The surface this nanobody covers is mostly a stretch of helix, together with the loop and strand edge that follow it and the nearby start of the chain. It belongs to a GYD domain-containing protein from Geodermatophilus.

The target sequence: MPRFLVIARYEAQGARAVMAAGGSARRSAFAQAVFDLGGQLESFDFALGDADVYAVVDLPDAAAAASLSLSISGGGVATVRTVVLLTPEEIDRAARLNPDYPSGLR

The starting nanobody: ELQLVESGGGLVQAGGSLTVSCAASGRTLEISRMGWSRQAPGKERELVAVIKSKGEPAYADTVKGRFTISRDNAKNTLYLQMNSLKPEDTAMYYCAALEYGLKVKSYWGQGTQVTVSG

Computed backbone of the complex, before any changes:
């Protein structure tokens, strides 16, 4: 099952809501959304820095990942960025592919 | 720990019907959601249906109107009634459950094979 890194940054209102309800409640809500898409939550962590949440999820396809991302963003309390994660073995397969990509450099 | 065991899979002709079931066992007072997913050979697992504690069940577009998910809470058993079966429905069918509260954990069964011929 494809894996995705979900990166969320709370707006001010969203940060206040998390402080009121707690981090475990937010994790539970996120896990339910992932489950409803046929996936599973691998990890969910709050972070200090540019983003507030880093979560790793398994989801069946990109449409499920998009549904999760748009559902969270549409709530207006956070912005979301979603990154497809590849295993080292998938990169091994990529290294054996040989696309013809002209650089345009002389 | 929660254990999920699927049963009821088998061979059925196109247009036929089949019910698969999933028995949940162990100390599992915190199950909030259950669902069915399926995986055909060479394909990714896809959501088939999910049943929530409140509201209507949700179905994949490919099975709407043909499949019905239900849950018997007294028996801790999940069902999937499959009608008007097509060869494209051939897959391993997996039961899933989400146990939550302050602790969140997903559980999956080993699957039951459904094969639709004709």
């Amino acid at each position: 099952m494809p894996r995705f890194l979900v990166i969320a940054r709370y707006e001010a209102q969203g940060a206040r809501a998390v402080m009121a309800a707690g981090g475990s409640a937010r994790r539970s809500a996120f896990a339910q959304a992932v489950f409803d898409l046929g996936g599973q939550l691998e990890s969910f962590d709050f972070a200090l820095g540019d983003a507030d949440v880093y979560a790793v999820v398994d989801l069946p396809d990109a449409a499920a990942a998009a549904s999760l991302s748009l559902s969270i963003s549409g709530g207006g309390v956070a912005t979301v960025r979603t990154v497809v994660l590849l295993t080292p073995e998938e990169i091994d397969r990529a290294a054996r592919l040989n696309p013809d990509y002209p650089s345009g450099l002389r | 720990e929660l254990q999920l065991v699927e049963s009821g899979g088998g061979l059925v002709q196109a247009g036929g019907s089949l019910t698969v079931s999933c028995a949940a066992s162990g100390r599992t007072l915190e199950i909030s959601r259950m669902g069915w997913s399926r995986q055909a050979p060479g394909k990714e697992r896809e959501l088939v249906a999910v049943i929530k504690s409140k509201g209507e069940p949700a179905y994949a577009d490919t099975v709407k109107g043909r499949f019905t998910i239900s849950r018997d809470n007294a028996k801790n058993t999940l069902y999937l009634q499959m009608n008007s079966l097509k060869p494209e429905d051939t897959a391993m069918y997996y039961c899933a459950a989400l146990e939550y509260g302050l602790k969140v954990k997903s559980y999956w069964g080993q699957g039951t094979q459904v094969t639709v011929s004709g």

Nothing here is measured in a lab: every structure and every outcome is a computed prediction. Residues are numbered sequentially along each chain, with no antibody scheme. Each trial makes one swap in the best design so far, called the reference.

Problem. Is R33H, in CDR1, bad news for binding?

Solution. Yes, predicted binding suffers badly. The binder's Arg33 lies against the target's Gln32, Phe35 and Asp36, with a hydrogen bond to Gln32 and a salt bridge to Asp36. With histidine, the binder cannot be placed reliably. A shorter, mostly uncharged ring probably cannot reproduce those polar links.

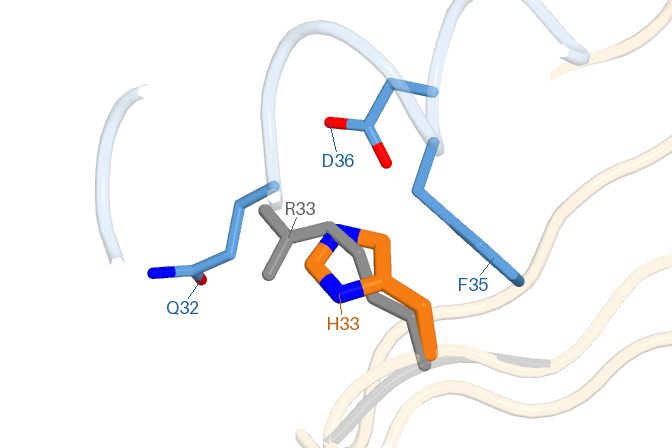
R33H laid onto the reference pose, with the old side chain gray, the new one orange, and target Gln32, Phe35 and Asp36 blue. Each close-up shows one of several predicted models, with close polar atoms joined by dashes; some don't hold up in repeat predictions, and the text doesn't count them.

Problem. How does L98Y, in CDR3, rate as a change to binding?

Solution. Very harmful, according to the prediction. The binder's Leu98 rests against target Gln32 and Phe35, whereas the tyrosine variant finds no convincing fit. A long, rigid ring may be too much for a space that suits leucine.

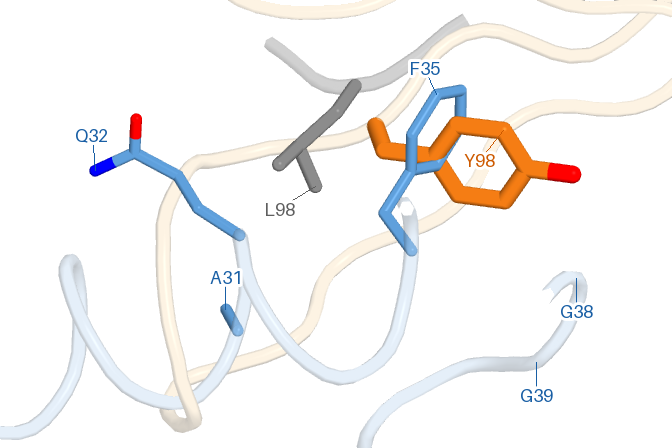
L98Y laid onto the reference pose, with target Ala31, Gln32, Phe35, Gly38 and Gly39.

Problem. Can the A96I variant, altered at the base of CDR3, out-bind the reference?

Solution. No, it is predicted to fall far short. The methyl group of the binder's Ala96 meets target Phe35, and with isoleucine the arrangement of the complex becomes uncertain. Both side chains are hydrophobic, so size and branching are the likely trouble.

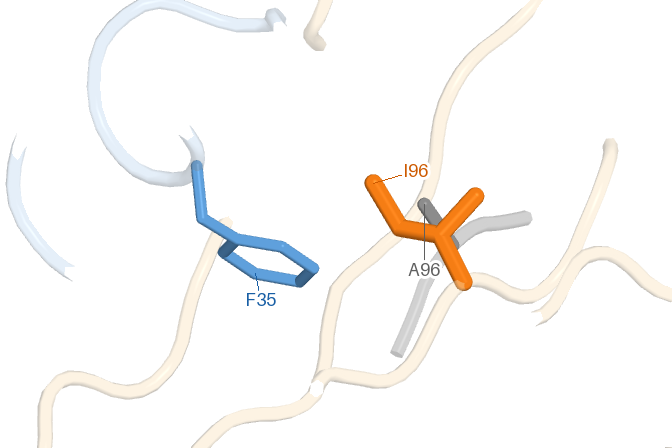
A96I beside target Phe35.

Problem. Would R33Y make this nanobody worse or better at binding the target?

Solution. Far worse, as modelled. Arginine's bonds to target Gln32 and Asp36 give way to a complex too uncertain to read. Tyrosine could in principle stack on the target's Phe35, but it is broad and stiff and offers no positive charge to the aspartate.

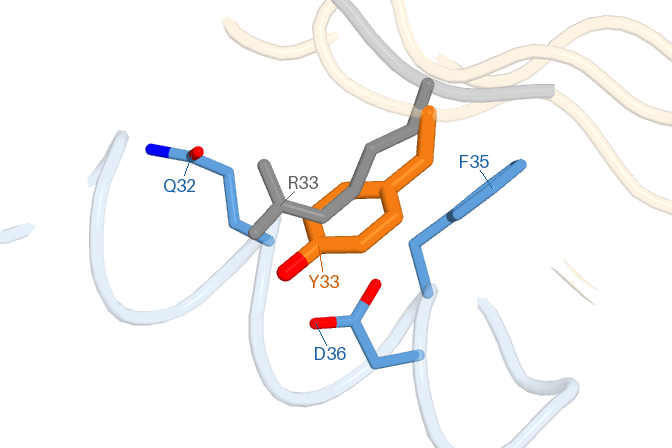
R33Y laid onto the reference pose, with target Gln32, Phe35 and Asp36.

Problem. After G35D, at the end of CDR1, does the binder attach better than before?

Solution. No, it is expected to attach much less well. The binder's Gly35 only grazes the target's Phe35, and the aspartate variant has no dependable placement. Glycine may serve by leaving room, which aspartate would fill with a charge right beside a hydrophobic ring.

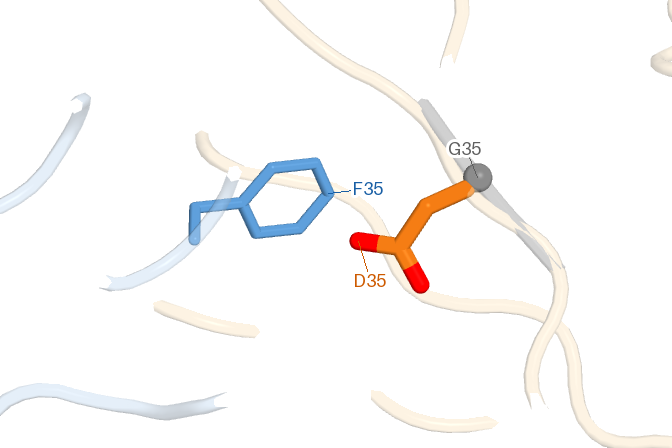
G35D laid onto the reference pose, next to target Phe35.

Problem. Would the nanobody bind better or worse after V50Y, in CDR2?

Solution. Worse, by the prediction. The binder's Val50 also touches target Phe35, and with tyrosine no trustworthy docking emerges. Along with the swaps at 35, 96 and 98, this suggests that the target's ring sits in a hollow whose lining has little room to grow.

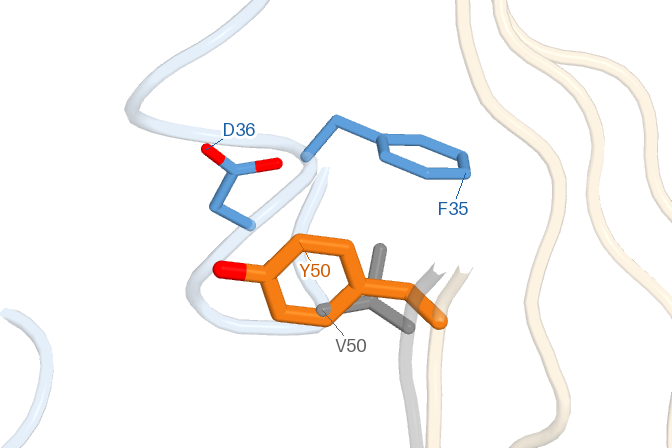
V50Y with target Phe35 and Asp36.

Problem. Is S106V, in CDR3, bad news for binding?

Solution. No, the predicted effect is neutral. The binder's Ser106 just brushes target Phe35 and Gln40, while valine settles against both. Elsewhere, the binder's Lys52 trades its salt bridge to target Asp36 for simple contact, so gain and loss may cancel. The starting design remains the reference.

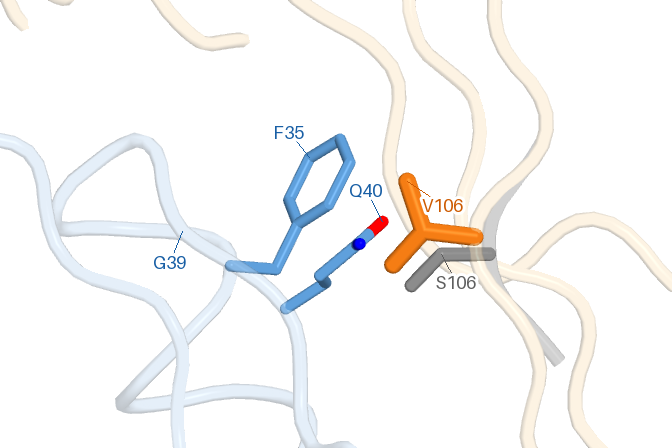
S106V with target Phe35, Gly39 and Gln40.

Problem. How does Y100I, in CDR3, rate as a change to binding?

Solution. Strongly beneficial, in the prediction. The binder's Tyr100 leans on target Gln32, and isoleucine keeps that contact while adding Ser28, a helical turn away. Meanwhile the binder's Val104 lets go of target Ser28 and Ala31. A compact, branched side chain may seat the loop better on the helix, though this exchange of contacts hardly explains so large a gain. Y100I is carried forward into the reference.

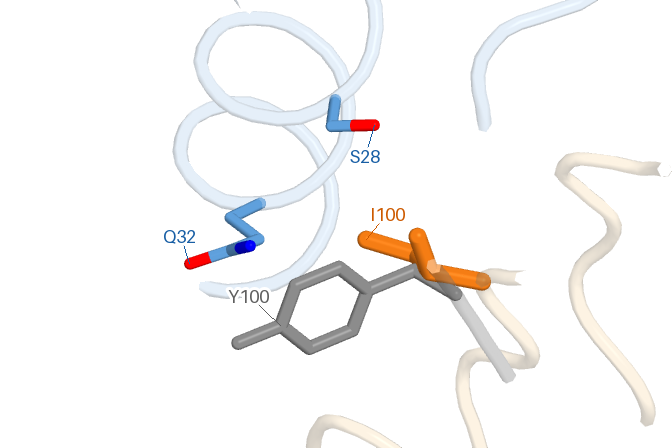
Y100I with target Ser28 and Gln32.

Problem. Can the S106T variant out-bind this new reference?

Solution. Yes, it is predicted to do so. Threonine turns serine's glancing touch on target Phe35 and Gln40 into real packing. It has roughly valine's shape but keeps a hydroxyl, which may suit a spot between an aromatic ring and a polar amide. Valine is tested only without Y100I, however, so the hydroxyl's role is not isolated. The reference now carries Y100I and S106T.

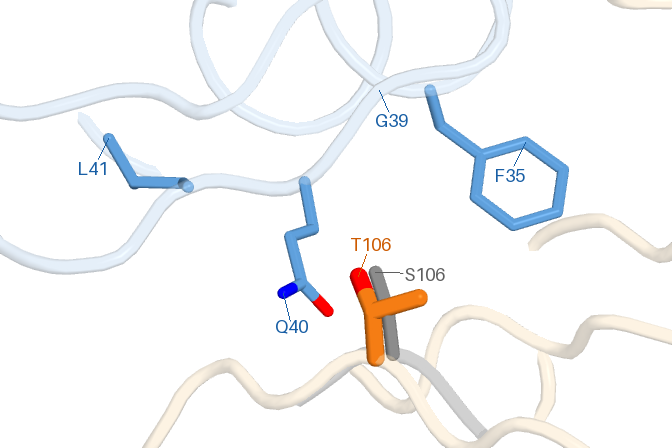
S106T with target Phe35, Gly39, Gln40 and Leu41.

Problem. Would K103S, in CDR3, make binding worse or better?

Solution. Neither, as computed. The binder's Lys103 has no lasting contact with the target, and serine makes none either. That is presumably why removing a long, charged side chain matters so little. The reference keeps its lysine.

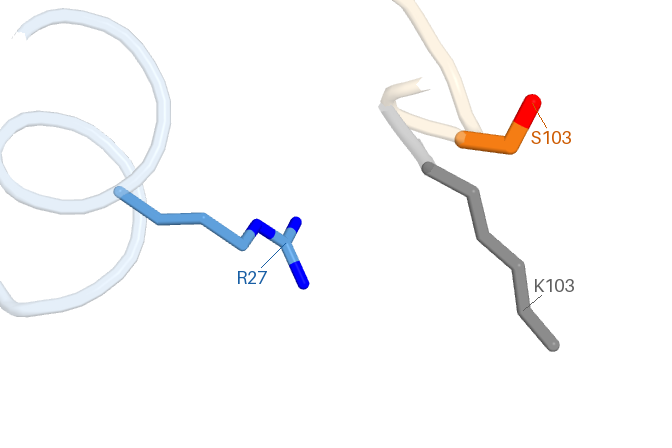
K103S with target Arg27.

Problem. After S32D, in CDR1, does the binder attach better than before?

Solution. No, its predicted attachment is far weaker. In the reference, the binder's Ser32 forms a hydrogen bond with the target's Gln32, but the aspartate variant settles into no credible position. The cause could be the loss of that bond, or the arrival of a negative charge near a helix that already bears Asp36.

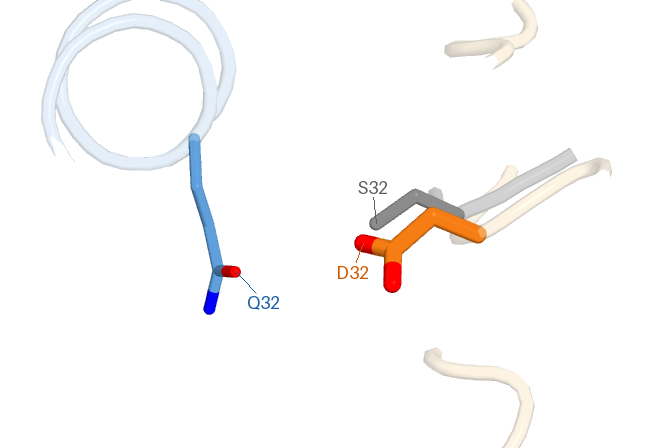
The binder's S32D swap beside target Gln32.

Problem. Would the nanobody bind better or worse after L102P, in CDR3?

Solution. Neither, as binding is expected to be similar. The binder's Leu102 only skims target Arg27 in the reference, while the proline variant makes a backbone hydrogen bond to it. At the same time, the binder's Arg33 loses its hydrogen bond to target Gln32. These changes may offset each other, and the swap is not kept.

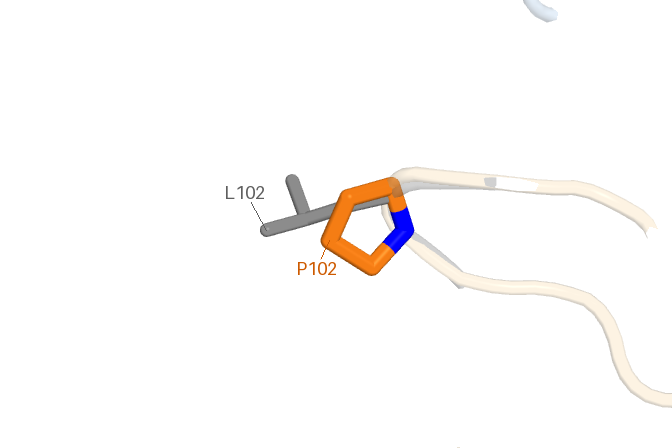
L102P, with no target residue close enough to be drawn.

Problem. Is R33N bad news for binding?

Solution. No, modelled binding stays about level. Asparagine gives up arginine's salt bridge and its hold on target Gln32, yet it still lies against Phe35 and forms a hydrogen bond with Asp36. The binder's Lys52 also comes into contact with that aspartate. In this background, then, a neutral hydrogen bond donor seems able to stand in for the positive charge. The reference retains Arg33.

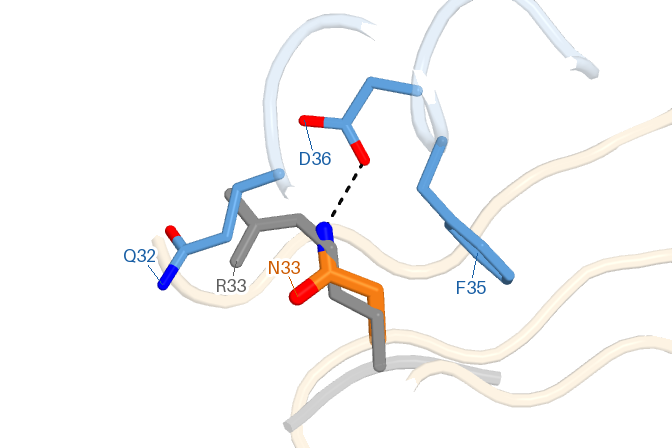
R33N with target Gln32, Phe35 and Asp36.

Problem. How does R33P rate as a change to binding?

Solution. Harmful, going by the prediction. Of arginine's partners, proline keeps only target Phe35. The binder's Ser32 also loses its hydrogen bond to target Gln32, and its Ile100 leaves target Ser28. New contacts, from binder Lys52 to target Asp36 and a hydrogen bond from binder Ser53 to target Gln32, apparently do not compensate. Unlike asparagine, proline cannot donate a hydrogen bond to the aspartate, and it may also distort the loop.

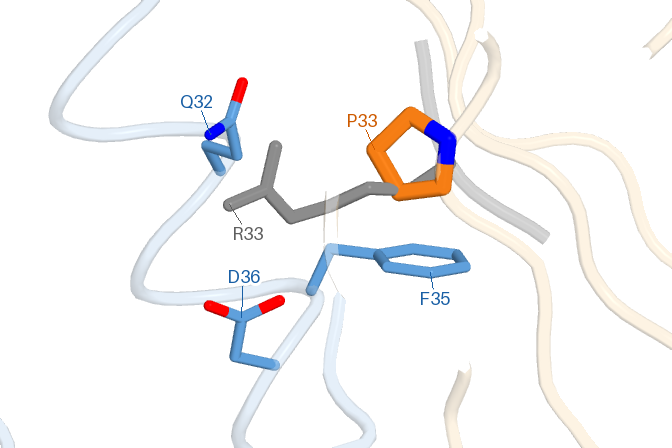
R33P with target Gln32, Phe35 and Asp36.

Problem. Can the S32Q variant out-bind the reference?

Solution. No, the prediction is a tie, and serine stays. Glutamine at binder position 32 loses the hydrogen bond to the target's Gln32 and finds no stable partner in its place. The bond therefore looks dispensable, which points to aspartate itself, probably its charge, as the trouble in S32D.

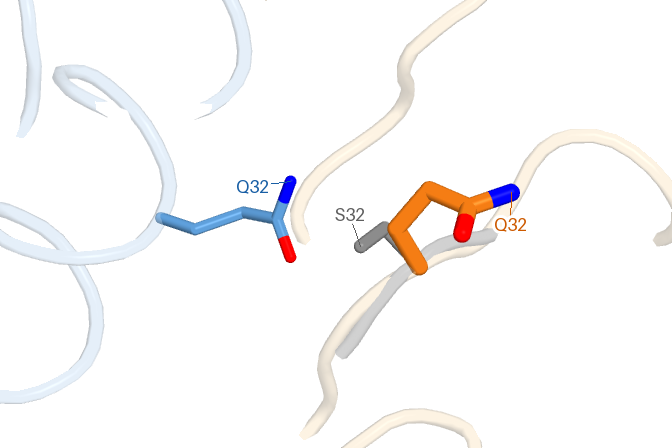
The binder's S32Q swap beside target Gln32.

Problem. With Y100I and S106T in place, would R33Y make binding worse or better?

Solution. Again far worse, as computed. Where Arg33 engages target Gln32, Phe35 and Asp36, tyrosine once more leaves the binder without a well-defined position. The improved CDR3 does not rescue it, which suggests a local mismatch between the bulky ring and this part of the helix.

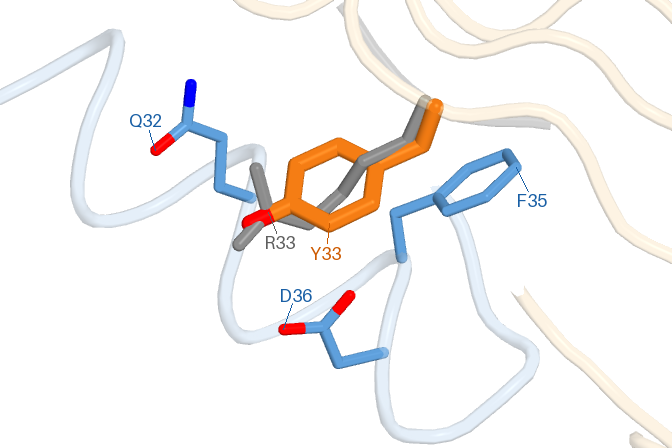
R33Y laid onto the pose of the current reference, with target Gln32, Phe35 and Asp36.

Problem. After R33H on this same reference, does the binder attach better than before?

Solution. No, it is predicted to attach less well, though the drop is milder than in the starting design. This time the contacts can be read: histidine rests on target Gln32 and Phe35, but has no hydrogen bond to Gln32 and no link to Asp36. The binder's Ser32 loses its hydrogen bond to target Gln32 as well. Since R33N and S32Q each shed a bond to that glutamine without clear cost, the missing link to Asp36 is the likelier cause.

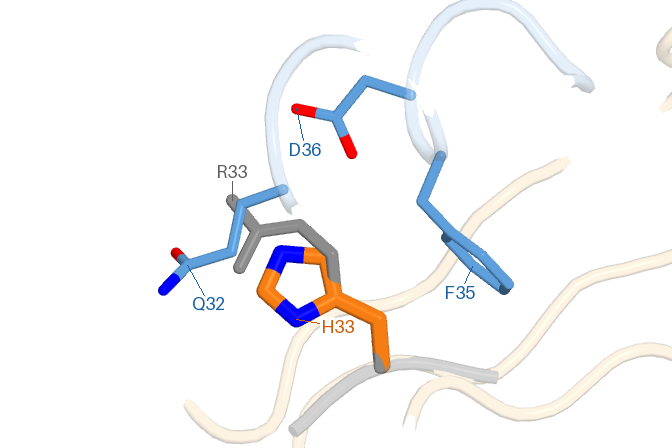
R33H with target Gln32, Phe35 and Asp36.

The best design overall is the starting nanobody with Y100I and S106T. It is predicted to bind far better than the start, and its interface is modelled with confidence.

Its sequence: ELQLVESGGGLVQAGGSLTVSCAASGRTLEISRMGWSRQAPGKERELVAVIKSKGEPAYADTVKGRFTISRDNAKNTLYLQMNSLKPEDTAMYYCAALEIGLKVKTYWGQGTQVTVSG

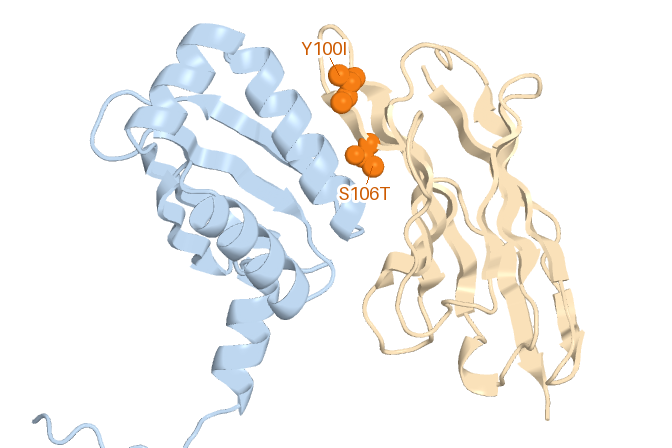
The whole final complex, with the target pale blue, the binder pale orange, and the side chains changed by Y100I and S106T as orange spheres.

What the predictions favor on this target is, first, a close fit around its Phe35. The binder's Val50, Ala96 and Leu98 supply small to medium aliphatic side chains there, and Gly35 appears to leave room. In CDR3, they favor compact, branched residues: isoleucine at 100 against target Ser28 and Gln32, and threonine at 106 against target Phe35 and Gln40. At binder position 33, they favor a side chain that both touches Phe35 and makes a polar bond to the target's Asp36, as arginine and asparagine do.

The binder's framework completes the interface, with Glu44 on target Pro2, Leu47 on target Leu37 and Gly38, and Trp108 hydrogen bonded to target Gln40, although no trial tests these residues. Binder positions 102 and 103 tolerate the swaps tried, as 32 tolerates glutamine. The changes to avoid in the binder, on these predictions, are added bulk at 50, 96 or 98, aspartate at 32 or 35, and an aromatic ring or proline at 33.